Interviewer: The target is ferrous iron transport protein A, from a Bacillota bacterium.

Target sequence: MNLLAAFPGKRYIVLKIKDAKVRQQANSLGIGEGEDVYCVARQKGGPVIIGSGGQLVAVGGEVARSIQIAPLRTKRK

Starting nanobody, numbered sequentially along its chain: QVQLQESGGGLVQPGGSLRLSCAASGSISSLRRMGWYRQPPGKQREWVATITRTDEIFYADSVKGRFAISRDNAKNTVYLQMNDLKPEDTAVYYCNARYWPPSSWGQGTQVTVSS

Here is the predicted structure of the unmutated complex.
């Protein structure tokens, strides 16, 4: 699935960011392949607001579609 | 801050196996996640595998089915079992540990797959 399909309140692991420029910019904000992110909010078609490393990051819809993710299991509670 | 030391790298023929270890200076049971990354010659560092605090495991597509990440909390060590090694697996392999922030990196261990 891609980041555009994320739901608020769920955690995800970033599997792949194909575009090297996007990947470099995201890495500087703590968003990278192998990193986990928390979806805070989204608007239809974007942007997607995610938490990573204690920061909130807004990701536009086109960029979010290029970021492949997998759901993480929710913690008990 | 946890200090990390990788070991187990070396020269191996294609189809061979290696097991990498990442020893941590402190408890790893509370870390948000640990993982392996690699930097091939002349290329940017790339993700290999992640294990979360709740033992969820993820792999990059290029290593799925060949590599296995595991950890031993009692030994404060994370492992990467690498099977069916290929020349494109040649890289310096780095261990990474993530608290919330900060993250820690090891110094790296060289893996070379060549006939």
């Amino acid at each position: 699935m891609n980041l555009l399909a994320a739901f608020p309140g769920k955690r995800y692991i970033v599997l792949k960011i194909k575009d090297a420029k996007v990947r470099q910019q995201a890495n500087s904000l703590g968003i990278g392949e192998g990193e986990d992110v928390y979806c805070v909010a989204r608007q239809k078609g974007g942007p997607v607001i995610i938490g990573s490393g204690g920061q909130l990051v807004a990701v536009g819809g086109e960029v979010a579609r290029s970021i492949q993710i997998a759901p993480l299991r929710t913690k008990r509670k | 801050q946890v200090q990390l030391q990788e070991s187990g790298g070396g020269l191996v023929q294609p189809g061979g196996s290696l097991r990498l270890s990442c020893a941590a200076s402190g408890s790893i049971s509370s870390l948000r996640r640990m993982g392996w990354y690699r930097q091939p010659p002349g290329k940017q560092r790339e993700w290999v595998a992640t294990i979360t605090r709740t033992d969820e495991i993820f792999y990059a597509d290029s290593v799925k089915g060949r590599f296995a990440i595991s950890r031993d909390n009692a030994k404060n060590t994370v492992y990467l079992q690498m099977n069916d090694l290929k020349p494109e697996d040649t890289a310096v392999y780095y261990c990474n540990a993530r608290y919330w922030p900060p993250s820690s990196w090891g110094q790296g261990t060289q893996v070379t797959v060549s006939s």

Designer: Every structure described here, and every gain, loss or tie in binding, is computed rather than measured.

Interviewer: Will Pro101Val let the nanobody engage the target more strongly?

Designer: No, the prediction is about as strongly. In CDR3, valine rests against the target's Gly53, which proline only grazed, while the binder's Tyr37 and Thr50 lose contacts elsewhere. The starting sequence remains the working design.

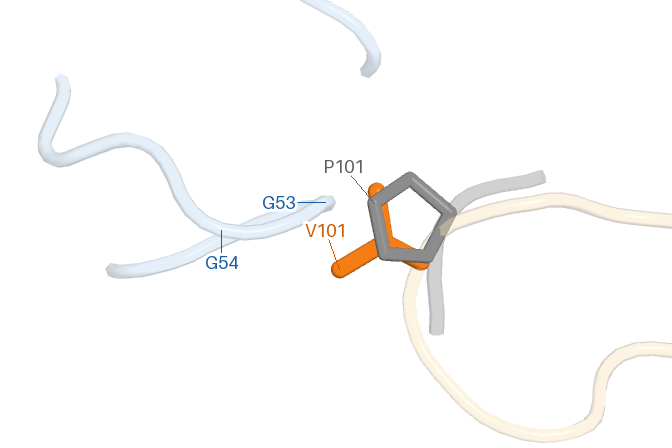
Pro101Val near the target's Gly53 and Gly54, with the old side chain gray, the new one orange and target residues blue. Dashes in these pictures mark polar contacts in a single prediction; a bond that most other predictions lack is treated as absent in the text.

Interviewer: Does Arg53Asp/Trp100Asp/Pro101Thr weaken binding?

Designer: No, it is predicted to strengthen it, and this becomes the working design. In CDR2, Arg53 placed a positive charge near the target's Lys75. Aspartate instead lies against that lysine and forms a salt bridge with the target's Arg11, while the binder's Thr52 and Thr54 gain contacts along the target's Leu72 to Lys75 loop. The new CDR3 residues make little or no contact. Relief of charge repulsion is a plausible cause, though the mutations came together.

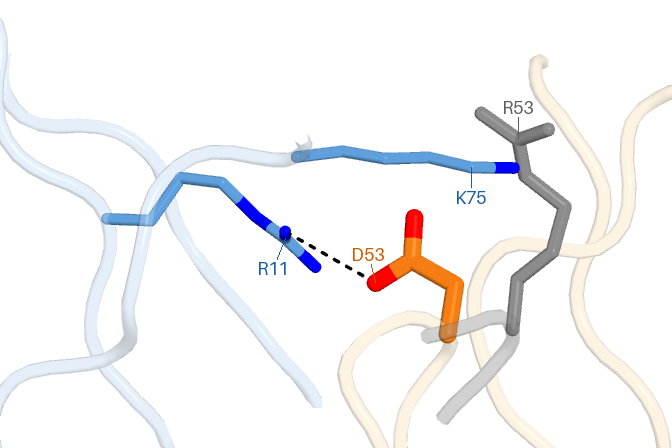
Arg53Asp with the target's Arg11 and Lys75.

Interviewer: Briefly, what is the expected effect of Asp55Tyr?

Designer: Essentially none, so it is not kept. This CDR2 aspartate only brushed the target's Arg73, and tyrosine finds no lasting partner, suggesting the position contributes little.

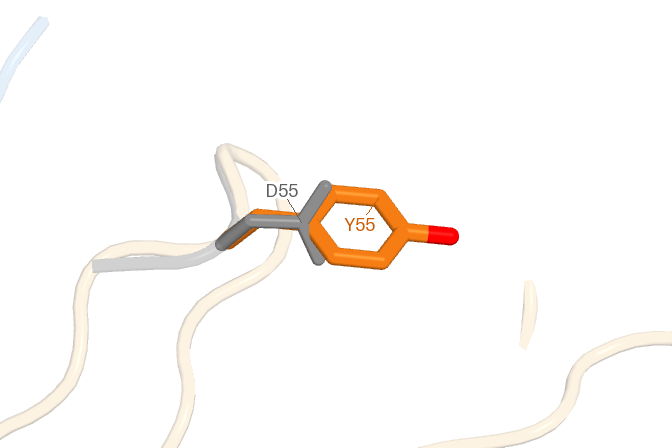
Asp55Tyr, with no target residue near enough to draw.

Interviewer: Will Arg33His/Asp55Trp/Glu56Ile give a tighter hold?

Designer: No, a far weaker one is predicted, and the variant is dropped. Its placement is too uncertain to describe new contacts. In CDR1, Arg33 formed salt bridges with the target's Glu35 and Asp36, which mostly neutral histidine would struggle to replace. In CDR2, Glu56 hydrogen-bonded to the backbone of the target's Arg73, which an isoleucine side chain cannot do. Either loss could matter, as could the bulky tryptophan.

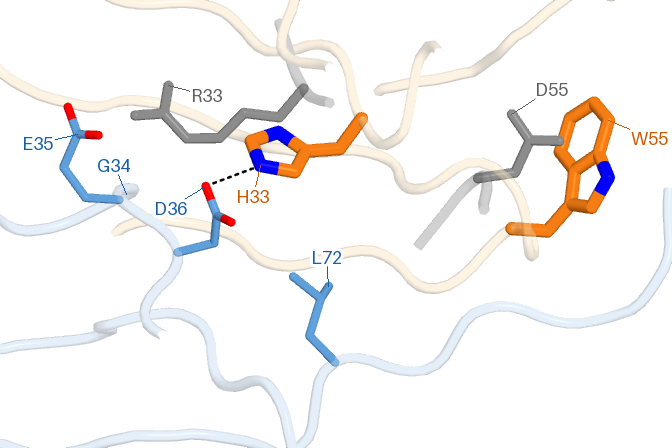
Arg33His and Asp55Trp with the target's Gly34, Glu35, Asp36 and Leu72.

Interviewer: Does Arg33Asn/Thr50Asp/Asp55Phe weaken binding?

Designer: Yes, severely in the prediction, again with no reliable pose, so the working design stands. Asparagine removes the charge that paired with the target's Glu35 and Asp36. In CDR2, Thr50 sat against the target's Ile13 and hydrogen-bonded to its Gly34 backbone, a setting likely to disfavor a charged aspartate. Both this round and the previous one replace Arg33, which suggests its importance without isolating it.

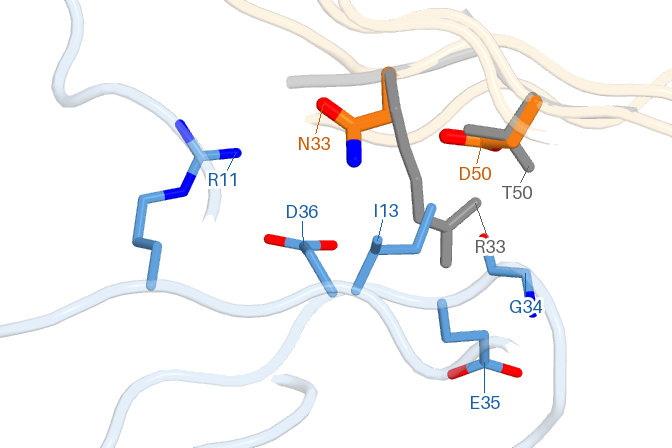
Arg33Asn and Thr50Asp, laid onto the earlier design's pose, with the target's Arg11, Ile13, Gly34, Glu35 and Asp36.

Interviewer: What should we expect from Leu31His?

Designer: No real change in predicted binding, and it is left out. Neither side chain at this CDR1 position keeps in contact with the target.

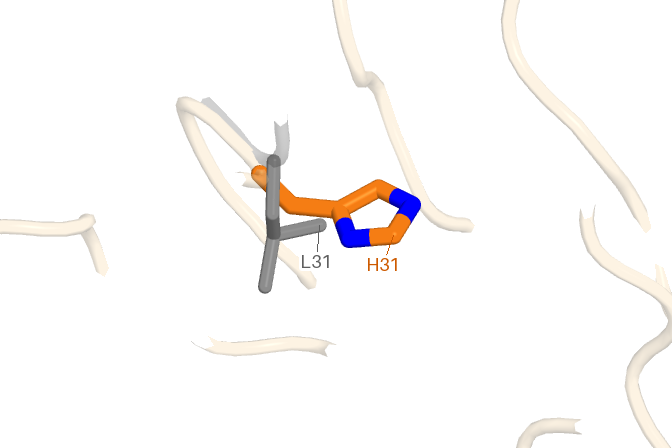
Leu31His, with no target residue within drawing range.

Interviewer: Will Asp100Asn make the nanobody bind more strongly?

Designer: No, about as strongly in the model, so aspartate stays. It only skimmed the target's Gly53 and Gly54, and asparagine makes no steady contact. The binder's Arg98 gains a salt bridge with the target's Asp36, to no evident benefit.

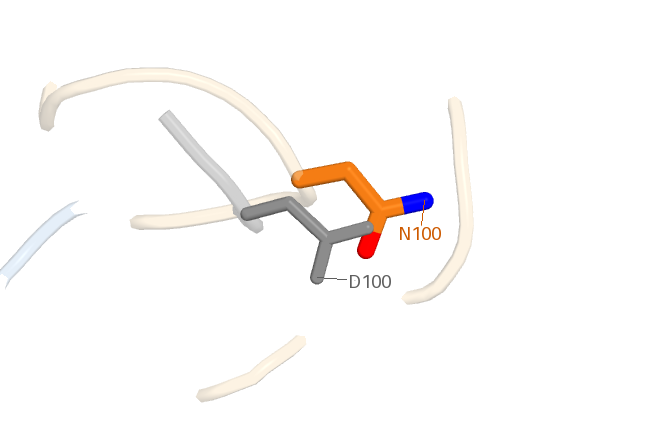
Asp100Asn, with no target residue close enough to show.

Interviewer: Does Arg32Leu/Thr54Val/Glu56Gln/Arg98Lys weaken binding?

Designer: No, predicted binding improves, making this the working design. In CDR1, Arg32 paired with the target's Asp36 but sat near its like-charged Arg11; leucine instead leans on the target's Thr74. In CDR2, Val54 trades a backbone hydrogen bond for added contact with Thr74, and Gln56 hydrogen-bonds to the target's backbone at Pro71 as well as Arg73. In CDR3, Lys98 pairs with the target's Asp36, where arginine paired with Glu35.

The binder's Thr52 also gains a hydrogen bond to that Arg73 backbone, while its Asp53 loses the Arg11 salt bridge and its Tyr37 and Thr50 lose hydrogen bonds. A closer fit along the target's loop may outweigh those losses, but no single mutation can be credited.

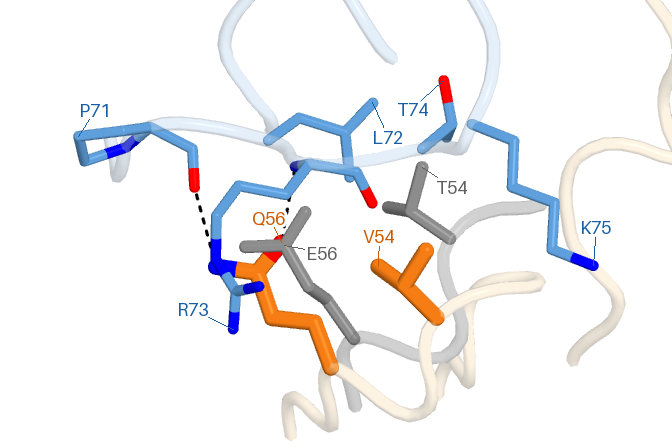
Glu56Gln and Thr54Val with the target's Pro71, Leu72, Arg73, Thr74 and Lys75.

Interviewer: In short, what is Leu32His/Thr50Ser/Asp53Ser expected to do?

Designer: Diminish binding, so it is set aside. His32 loses leucine's contact with the target's Thr74. Ser50, lacking threonine's methyl group, hardly reaches the target's Ile13. Ser53 gives up aspartate's contact with the target's Thr74 and Lys75, including a hydrogen bond to the Lys75 backbone. The thinner packing probably explains the decline.

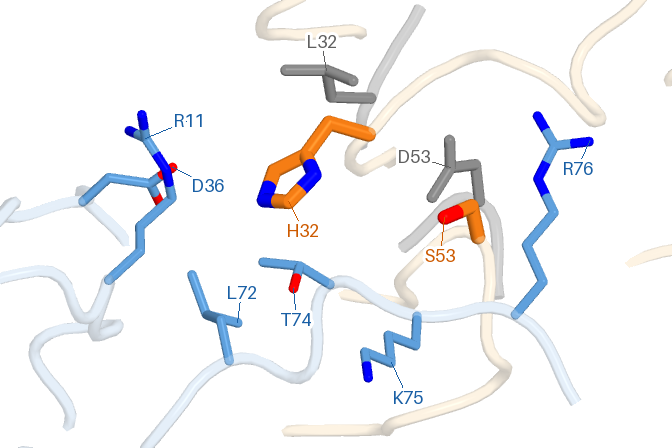
Asp53Ser and Leu32His with the target's Arg11, Asp36, Leu72, Thr74, Lys75 and Arg76.

Interviewer: Will Thr52Asp/Phe58Met/Asp100Trp strengthen the interaction?

Designer: No, it is predicted to be far weaker, with no dependable pose, and is discarded. In CDR2, Phe58 covered the target's Ile13, Leu15, Ala70 and Leu72, a nonpolar patch that flexible methionine may fill less well. Aspartate brings a charge to where Thr52 nestled against the target's Leu72 and Thr74. Tryptophan also removes a salt bridge that Asp100 now makes with the target's Arg76. Their shares of the loss cannot be separated.

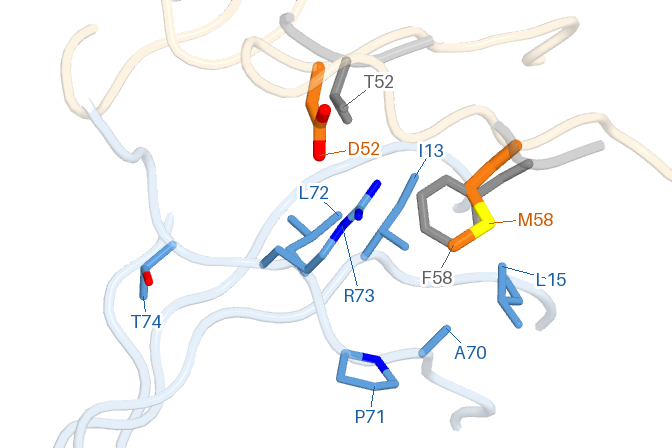
Phe58Met and Thr52Asp with the target's Ile13, Leu15 and Ala70 through Thr74.

Interviewer: Does Leu32Gln weaken binding?

Designer: No, modelled binding looks unaffected, and leucine stays. Glutamine keeps the contact with the target's Thr74 and adds a hydrogen bond to its Arg11, though the binder's Arg33 now lies near that same positive residue. Position 32 apparently need not be hydrophobic.

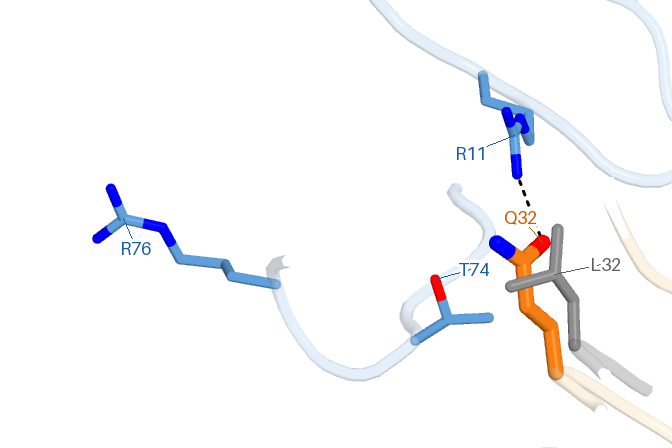
Leu32Gln with the target's Arg11, Thr74 and Arg76.

Interviewer: What is the expected effect of Leu32Pro/Thr52Glu/Asp53Glu?

Designer: A large drop in binding, so it is not adopted. Glu53 forms a salt bridge with the target's Lys75, but Pro32 loses touch with the target, and Glu52 keeps only the Leu72 contact, without threonine's hydrogen bond. The binder's Val54 comes away from the target's Arg73 and Thr74, and its Lys98 stops pairing with Asp36. The longer glutamates may spoil the close fit, or proline may distort CDR1.

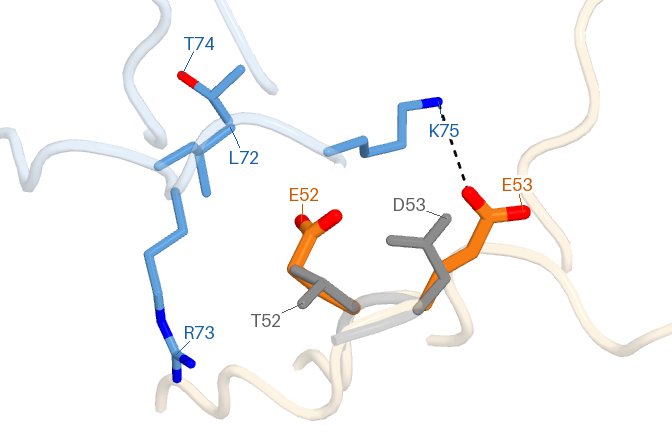
Thr52Glu and Asp53Glu with the target's Leu72, Arg73, Thr74 and Lys75.

Interviewer: Will Thr50Val/Phe58Tyr/Asp100Lys let it engage more strongly?

Designer: No, less strongly by prediction, so nothing carries forward. Val50 keeps threonine's contact with the target's Ile13. Tyr58 gains a hydrogen bond to the target's Pro71 backbone but loses its Leu72. Lys100 forfeits the salt bridge with the target's Arg76 and finds no other partner. The charge reversal or the added hydroxyl could be responsible.

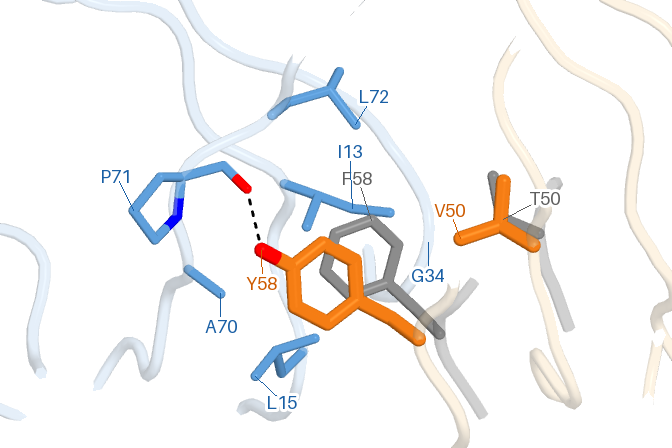
Phe58Tyr and Thr50Val with the target's Ile13, Leu15, Gly34, Ala70, Pro71 and Leu72.

Interviewer: Does going back with Val54Thr weaken binding?

Designer: No, the computed result is about level, and valine stays. Threonine regains the backbone hydrogen bond to the target's Arg73, while binder positions 32, 52 and 54 lose contact with Thr74. These similarly shaped residues seem interchangeable, so valine alone probably did not drive the earlier gain.

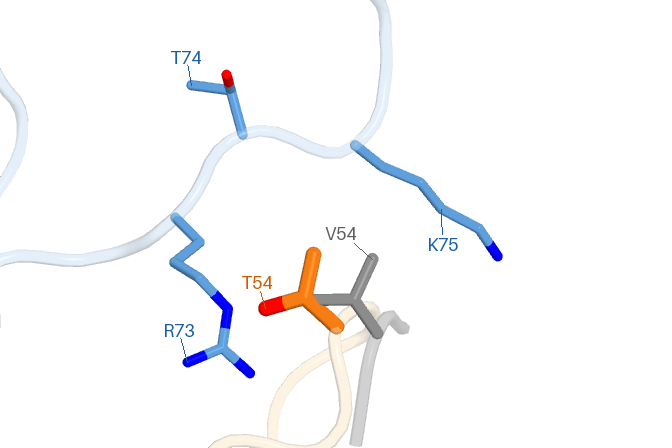
Val54Thr with the target's Arg73, Thr74 and Lys75.

Interviewer: What do you expect of Thr52Ser?

Designer: It is expected to enhance binding, and it joins the working design. Serine keeps the hydrogen bond to the target's Arg73 backbone while shedding contact with Leu72 and Thr74. The binder's Leu32 now reaches the target's Arg11 and Asp36, and its Asp53 gains a hydrogen bond to Thr74, though it packs less against Lys75. Removing the methyl group may let these neighbors settle closer.

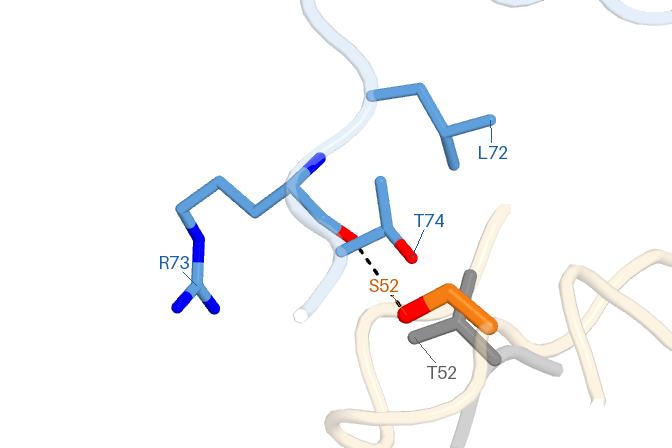
Thr52Ser with the target's Leu72, Arg73 and Thr74.

Interviewer: Will Leu32Asp/Val54Thr/Lys98Arg/Tyr99Thr tighten binding?

Designer: No, predicted binding is far weaker, and the working design is unchanged. Asp32 forms a salt bridge with the target's Arg11, and Arg98 pairs with its Glu35 as well as Asp36. But leucine's broad packing disappears, Thr54 touches only the target's Arg73, and CDR3's Thr99 lacks tyrosine's backbone hydrogen bond to the target's Arg76. The binder's Ser52 and Asp53 lose hydrogen bonds too. The added charge pairs seem unable to repay the lost fit, and Val54Thr, harmless alone earlier, is the least likely cause.

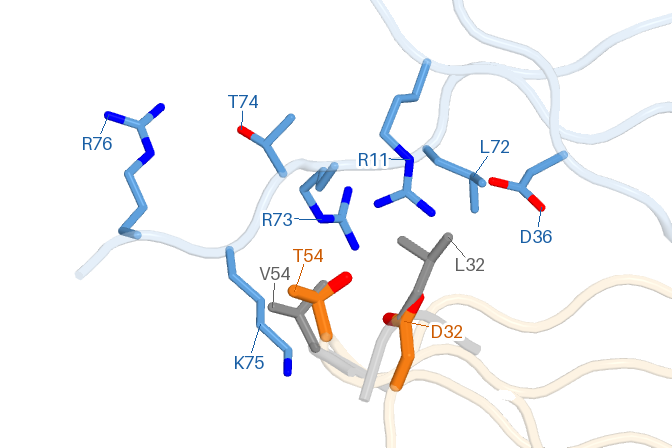
Leu32Asp and Val54Thr with the target's Arg11, Asp36 and Leu72 through Arg76.

Interviewer: Which design comes out best overall?

Designer: The one carrying Arg32Leu/Thr52Ser/Arg53Asp/Thr54Val/Glu56Gln/Arg98Lys/Trp100Asp/Pro101Thr. It is predicted to bind far better than the start, with a confidently modelled interface.

Its sequence: QVQLQESGGGLVQPGGSLRLSCAASGSISSLLRMGWYRQPPGKQREWVATISDVDQIFYADSVKGRFAISRDNAKNTVYLQMNDLKPEDTAVYYCNAKYDTPSSWGQGTQVTVSS

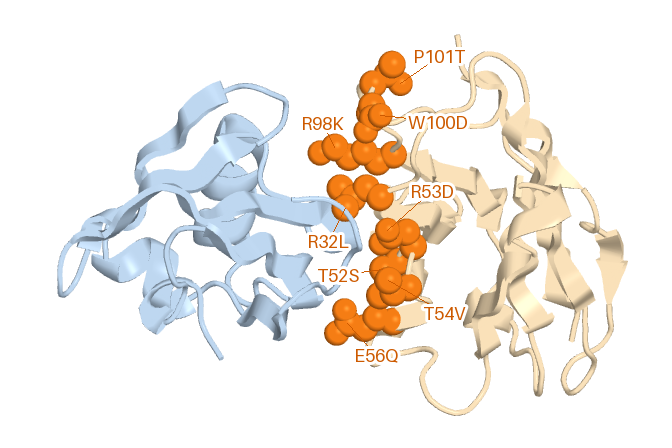
The whole final complex, target pale blue and binder pale orange, with side chains that differ from the start as orange spheres.

Interviewer: What does this target want from a binder?

Designer: The predictions favor a CDR2 that fits closely along the target's Pro71 to Lys75 loop and hydrogen-bonds to its backbone. That means a small serine at binder position 52, aspartate at 53, valine or threonine at 54, and glutamine at 56. Leucine at 32 fits beside them, and glutamine was tolerated there.

The target's nonpolar Ile13, Leu15 and Leu72 are covered by the binder's Phe58, helped by Thr50 and framework Trp47. The target's Asp36 is met by positive side chains at binder positions 33 and 98. Around these, the binder's Tyr37 bonds to the target's backbone at Glu33 and Gly34, its Tyr99 makes a backbone hydrogen bond to Arg76, and its Asp61 pairs with Lys16. Single changes at binder positions 31, 55 and 101 made little difference.

The predictions argue against replacing Arg33 or Phe58, putting acids at 32, 50 or 52, or placing positive charge at 53 or 100, although all these warnings come from combined mutations. Above all, they disfavor buying a salt bridge at the cost of the close fit along the target's loop.